The target, a helix-turn-helix domain-containing protein from Bacillales, posed a problem of mixed chemistry. The site spread across helices, loops and a strand, with charged side chains lying among nonpolar ones, so a binder had to cover greasy surface without burying charges unpaired.

Target sequence: MSKQFRALAEEAAHKKSTCLDRGHYAPVPHDLFRRLIPIAREYDKGNVHMAALYTYLLAMVNGQPDNDRYMSAFPSVQRIADETGIGRNRIKPLCDVLEAVGLVKSAMDYTSNKRDKLYYPQYYSALTDEEIRANLDVLYGHSPESDLPNAL

Starting minibinder, 91 residues: GDQPLLKEFRQLGAHVRQLGRKADALVPYIDELFDQNDARGGNNSPAQEKELQDAYALYFATEAEKATVYDQLVAVYKQIMRAIAELIANS

The two are predicted to dock like this:
Amino acid sequence: MSKQFRALAEEAAHKKSTCLDRGHYAPVPHDLFRRLIPIAREYDKGNVHMAALYTYLLAMVNGQPDNDRYMSAFPSVQRIADETGIGRNRIKPLCDVLEAVGLVKSAMDYTSNKRDKLYYPQYYSALTDEEIRANLDVLYGHSPESDLPNAL
Amino acid sequence: GDQPLLKEFRQLGAHVRQLGRKADALVPYIDELFDQNDARGGNNSPAQEKELQDAYALYFATEAEKATVYDQLVAVYKQIMRAIAELIANS
């Protein structure tokens, strides 16, 4: 390894170690770009924007263990749109795709006069490609009858 | 063809959509109950608070049932797709 590449690598490794020690970071799984986005894009090329939504939600997670909303993010739809640049009408469809690939779970929180949607980003997907494709087929309204051979 | 798995898939799909509509209808109802409490300065009676908590419990139960039925829907879909793949391989 050349001296200049070694110096760059050492700086990057130092900053990574510092970031891990501080705890103000969110890991992004390699699977996001290597597996999950490619599959989701087979259904809609605009699903690439799930990357911005997912990483935004990761960055917004409440990391305080004593909080009732520990590990959740609860930005409003308008705040998501404003801070990511994703159109408001695309946020729910992209969240549905993120759930289908196993990177987000969500629910409404109505406790104690609250009206927030809670997002629990998942740090990896436990779903196989077959499971993901089945989820996306159902999400996109694919009828299994359409795959029957014409001879049937 | 009305194969049993295709009938089950259509029935589960309709059930998921029904549960989705039920849950979606509960949201504005619950929001109205919150607005009424706000208009009362947060002073709901015990009966009004019970109505709000019952609606919330029903919303969560509906979402939980929808998730269970959705998992069944996906499982049936996978069975159908496997059967189609076998039909094609054997034709």

All structures and binding effects described here were computed, and none was measured. Each variant was made from the best design so far and compared with it. Swaps always name binder residues.

## Variant 1

Asp31Val and Asp35Thr in helix 1, with Tyr77His in helix 2, ranked worse than the start. The swaps removed two negative charges and shrank an aromatic ring. Neither design could be placed reliably on the target, so contacts offered no explanation.

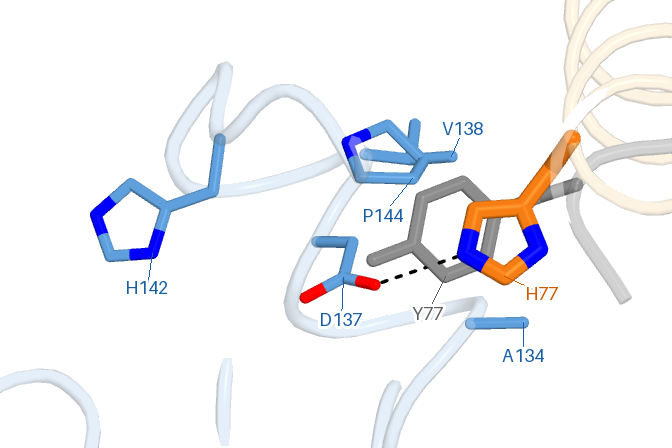
Tyr77His is shown with the old side chain gray, the new one orange, and target residues including Ala134, Asp137 and Pro144 blue. Here and below, any dashes link polar atoms that lie close in one sampled model; the text counts only contacts that most of the models share.

## Variant 2

Ala23Gly, Asp31Pro and Asn37Lys, all in helix 1, left the ranking about the same. None of the new residues touched the target consistently. Glycine and proline usually destabilize helices, but no net cost appeared here.

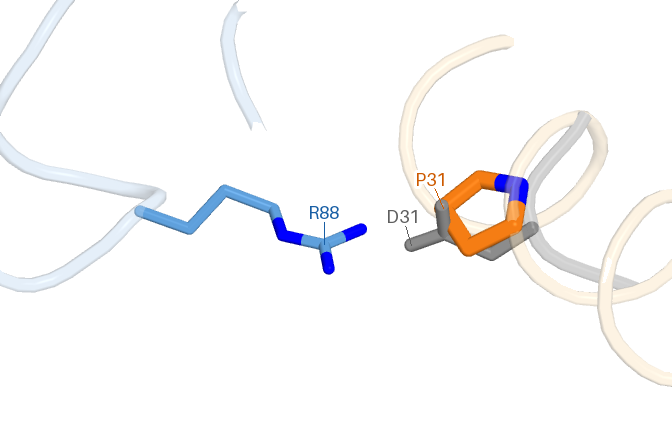
Asp31Pro is shown with target Arg88, the old binder overlaid on the new pose.

## Variant 3

Predicted binding was weaker with Phe34Asp in helix 1 and Ile84Glu in helix 2. Both traded a hydrophobic side chain for a carboxylate, which is costly to bury, though without a dependable pose that explanation stayed tentative.

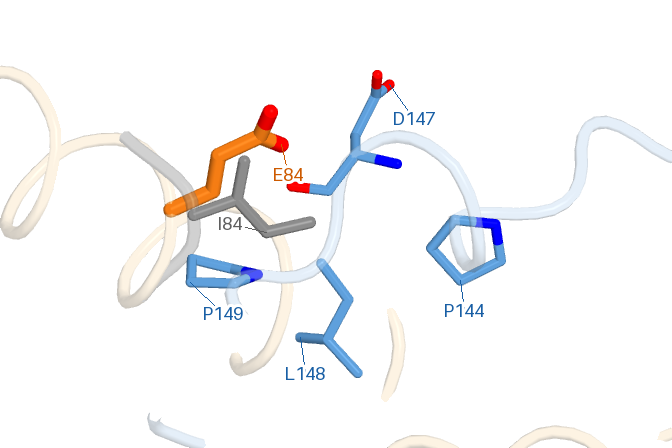
Ile84Glu is shown with target Pro144, Asp147, Leu148 and Pro149.

## Variant 4

Val27Tyr in helix 1, together with Tyr56Met and Tyr77Leu in helix 2, ranked worse. One helix gained an aromatic ring and the other lost two. The modelled complex was too uncertain to show which mattered.

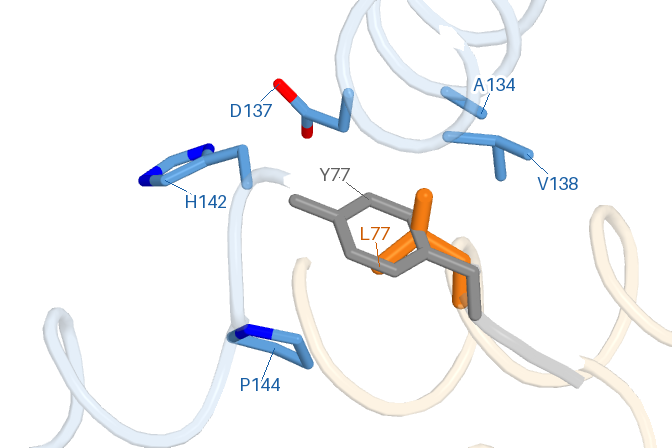
Tyr77Leu is shown with target Ala134, Asp137, Val138, His142 and Pro144.

## Variant 5

Leu6Tyr, Asp31Pro and Phe34Ser in helix 1 weakened predicted binding. The binder's placement remained unresolved, leaving the loss of hydrophobic bulk at position 34 as only one possible cause.

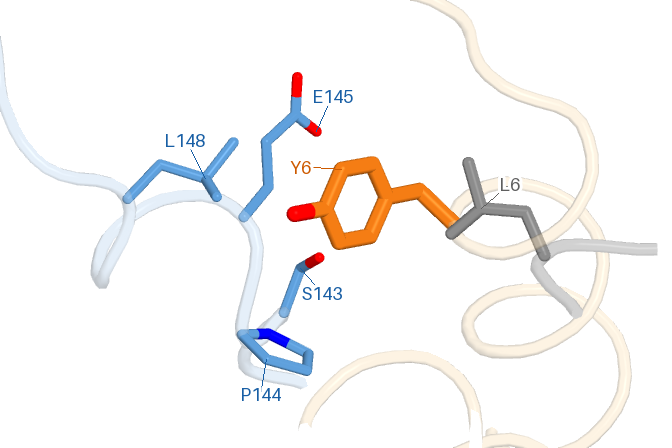
Leu6Tyr is shown with target Ser143, Pro144, Glu145 and Leu148.

## Variant 6

With Arg10Tyr, Val27Leu and Phe34Tyr in helix 1, the ranking hardly moved. A positive charge was removed, while position 27 stayed aliphatic and 34 aromatic. There were again no trustworthy contacts to interpret.

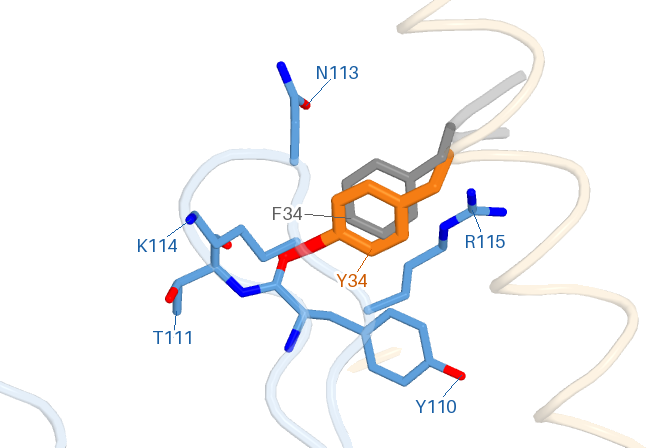
Phe34Tyr is shown with target residues including Tyr110, Asn113 and Arg115.

## Variant 7

Leu6Val and Asn37Leu in helix 1, plus Tyr77Phe in helix 2, ranked worse, and the start remained the best design so far. The swaps shortened one side chain and removed polar groups from two others, but no credible pose tied this to the result.

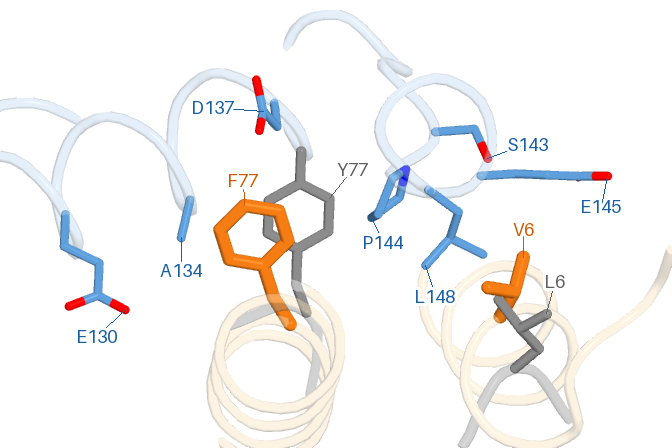
Tyr77Phe and Leu6Val are shown with target residues including Glu130, Ala134, Pro144 and Glu145.

## Variant 8

Asn37Lys in helix 1 and Tyr56Ile in helix 2 made predicted binding far stronger, and both were carried forward. The binder now took a well-defined pose, with Lys37 hydrogen-bonding to target Asn113 and Ile56 resting against target Tyr110, both loop residues.

Lysine's reach plausibly suited the asparagine's amide, while isoleucine offered the ring a compact nonpolar surface. Neither swap was tested alone, and Lys37 had brought no gain alongside glycine and proline in variant 2.

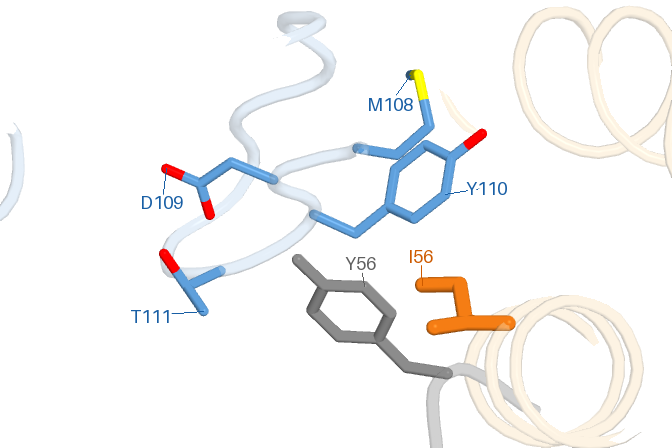
Tyr56Ile is shown with target Met108, Asp109, Tyr110 and Thr111.

## Variant 9

Phe34Asp and Asp35Gln in helix 1 ranked far worse than variant 8. Binder Phe34 had lain against target Tyr110, Asn113 and Arg115. Asp34 kept only Arg115, forming a salt bridge, while Gln35 gave up the bridge that Asp35 had made to that arginine.

Binder Asp31 and Asp38 also lost their bonds to target Arg115, as did binder Lys37 to target Asn113. The new bridge, and a contact between binder Val27 and target Met108, apparently could not replace this network.

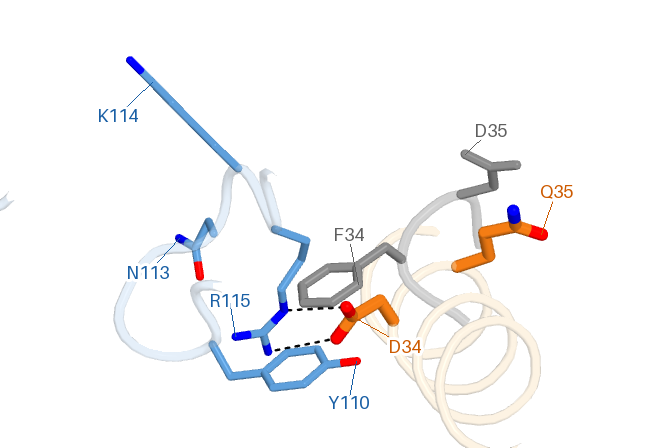
Phe34Asp and Asp35Gln are shown with target Tyr110, Asn113, Lys114 and Arg115.

## Variant 10

Phe34Leu in helix 1, with Tyr70Ala and Arg82Ala in helix 2, ranked better and became the best design so far. Leu34 kept the same partners as phenylalanine. Ala70 lost the tyrosine's hydrogen bond to target Asn135 and its packing against target Val138. Position 82 had no lasting contact either way.

Binder Val16 and Arg17 now engaged target Val138, and binder Phe9 reached target Asp137, although binder Arg10 lost its salt bridge to target Glu145. Removing the tyrosine may have let helix 1 settle closer, but no variant isolated that swap.

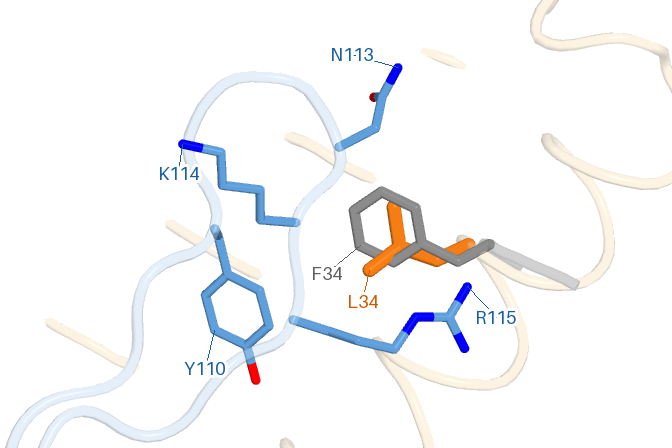
Phe34Leu is shown with target Tyr110, Asn113, Lys114 and Arg115.

## Variant 11

Arg17Ile and Asp31Tyr in helix 1, with Ala85Leu in helix 2, gave weaker predicted binding. Arg17 had hydrogen-bonded to the backbone of target Val138, whereas Ile17 only leaned on that residue. Tyr31 replaced a backbone hydrogen bond to target Arg115 with packing against target Met108 and Arg115. Leu85 merely grazed target Leu148.

Other packing shifted, and binder Asp24 lost its salt bridge to target Lys92. The added nonpolar contact seemingly did not repay the lost polar bonds.

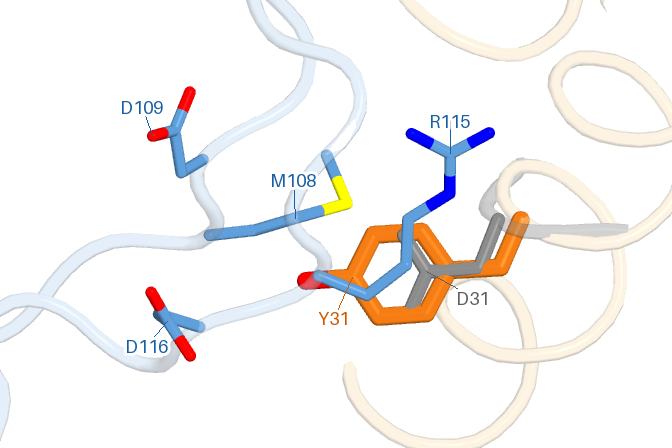
Asp31Tyr is shown with target Met108, Asp109, Arg115 and Asp116, the old binder overlaid on the new pose.

## Variant 12

Leu34Phe and Asp38Glu in helix 1, plus Leu58Asp in helix 2, ranked level with variant 10 and were not kept. Position 34 retained its partners, the longer Glu38 preserved the salt bridge to target Arg115, and position 58 made no consistent contact before or after. Some packing elsewhere was lost without evident cost.

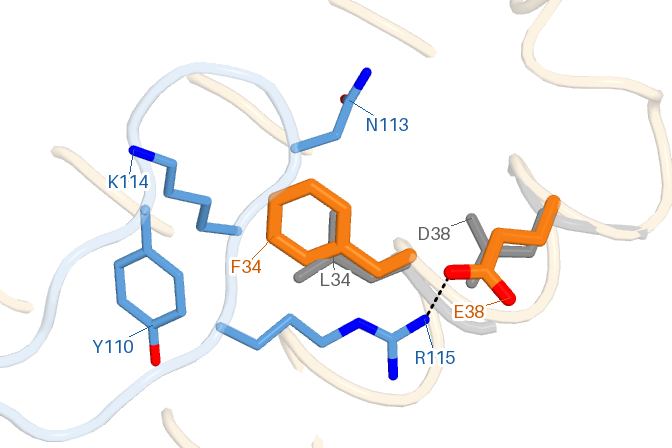
Leu34Phe and Asp38Glu are shown with target Tyr110, Asn113, Lys114 and Arg115.

## Variant 13

With Val27Phe and Leu34Gln in helix 1, predicted binding was far weaker. Val27 had just brushed target Tyr110, and Leu34 had nestled among target Tyr110, Asn113 and Arg115. Afterwards the binder could no longer be placed reliably. Crowding at 27, polarity at 34, or both may have been responsible.

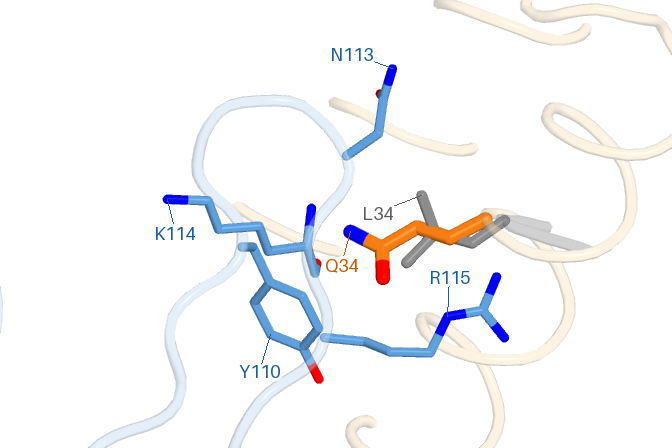
Leu34Gln is shown with target Tyr110, Asn113, Lys114 and Arg115, the variant overlaid on the earlier design's pose.

## Variant 14

Asp2Leu and Leu34Phe in helix 1, with Ala70Leu in helix 2, ranked better, and all were carried forward. Unlike the residues they replaced, Leu2 packed against target Leu148 and Leu70 lightly touched target Asn135 and Val138. Position 34 kept its partners.

Binder Arg10 regained its bridge to target Glu145 and binder Ile88 met target Pro149, while binder Leu6, Lys37 and Leu73 lost some packing. Covering target Leu148 plausibly helped, though the swaps could not be credited separately.

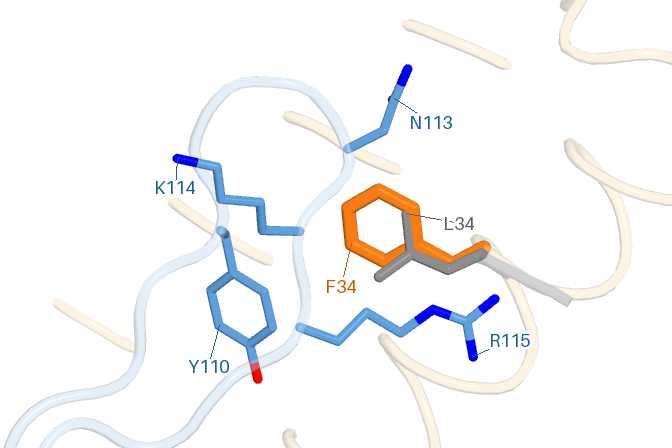
Leu34Phe is shown with target Tyr110, Asn113, Lys114 and Arg115.

## Variant 15

Phe34Leu in helix 1 and Phe60Asn in helix 2 left predicted binding essentially unchanged and were not kept. Leu34 again matched phenylalanine's partners. Asn60 lost the contact with target Tyr110, while binder Lys37 gained packing against target Asn113. Other binder residues may have covered the tyrosine well enough.

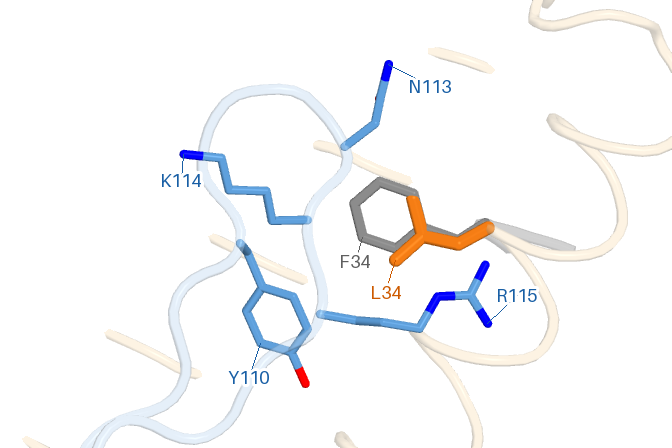
Phe34Leu is shown with target Tyr110, Asn113, Lys114 and Arg115.

## The best design and what the predictions favored

Variant 14 was the best overall, ranking far better than the start with a confidently predicted interface. It carried Asp2Leu, Asn37Lys, Tyr56Ile, Tyr70Leu and Arg82Ala.

Final sequence: GLQPLLKEFRQLGAHVRQLGRKADALVPYIDELFDQKDARGGNNSPAQEKELQDAIALYFATEAEKATVLDQLVAVYKQIMAAIAELIANS

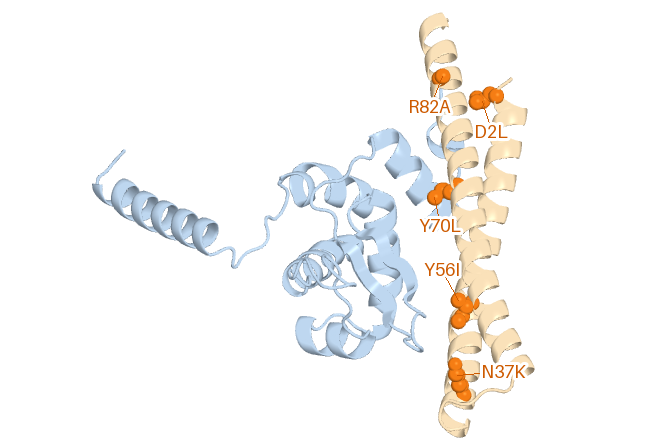
The final complex is shown with the target pale blue, the binder pale orange, and side chains that differ from the start as orange spheres.

At the target loop bearing Tyr110, Asn113 and Arg115, the predictions favored nonpolar packing bordered by polar bonds. On the binder, that meant phenylalanine or leucine at 34, Ile56 together with Lys37, and acids at 31, 35 and 38 around the arginine. Position 38 accepted either aspartate or glutamate, and Phe60 appeared dispensable.

Along the target stretch from Glu130 to Pro149, they favored hydrophobic cover, supplied by binder residues including Leu2, Phe9, Val16, Leu73, Tyr77, Met81 and Ile84. Binder Arg10, Arg17 and Lys78 added polar bonds there, and binder Asp24 paired with target Lys92.

The predictions disfavored aspartate, serine or glutamine at binder position 34, aromatic rings at 27, and trading the polar bonds at 17 and 31 for bulk, although each of these was tested only alongside other swaps.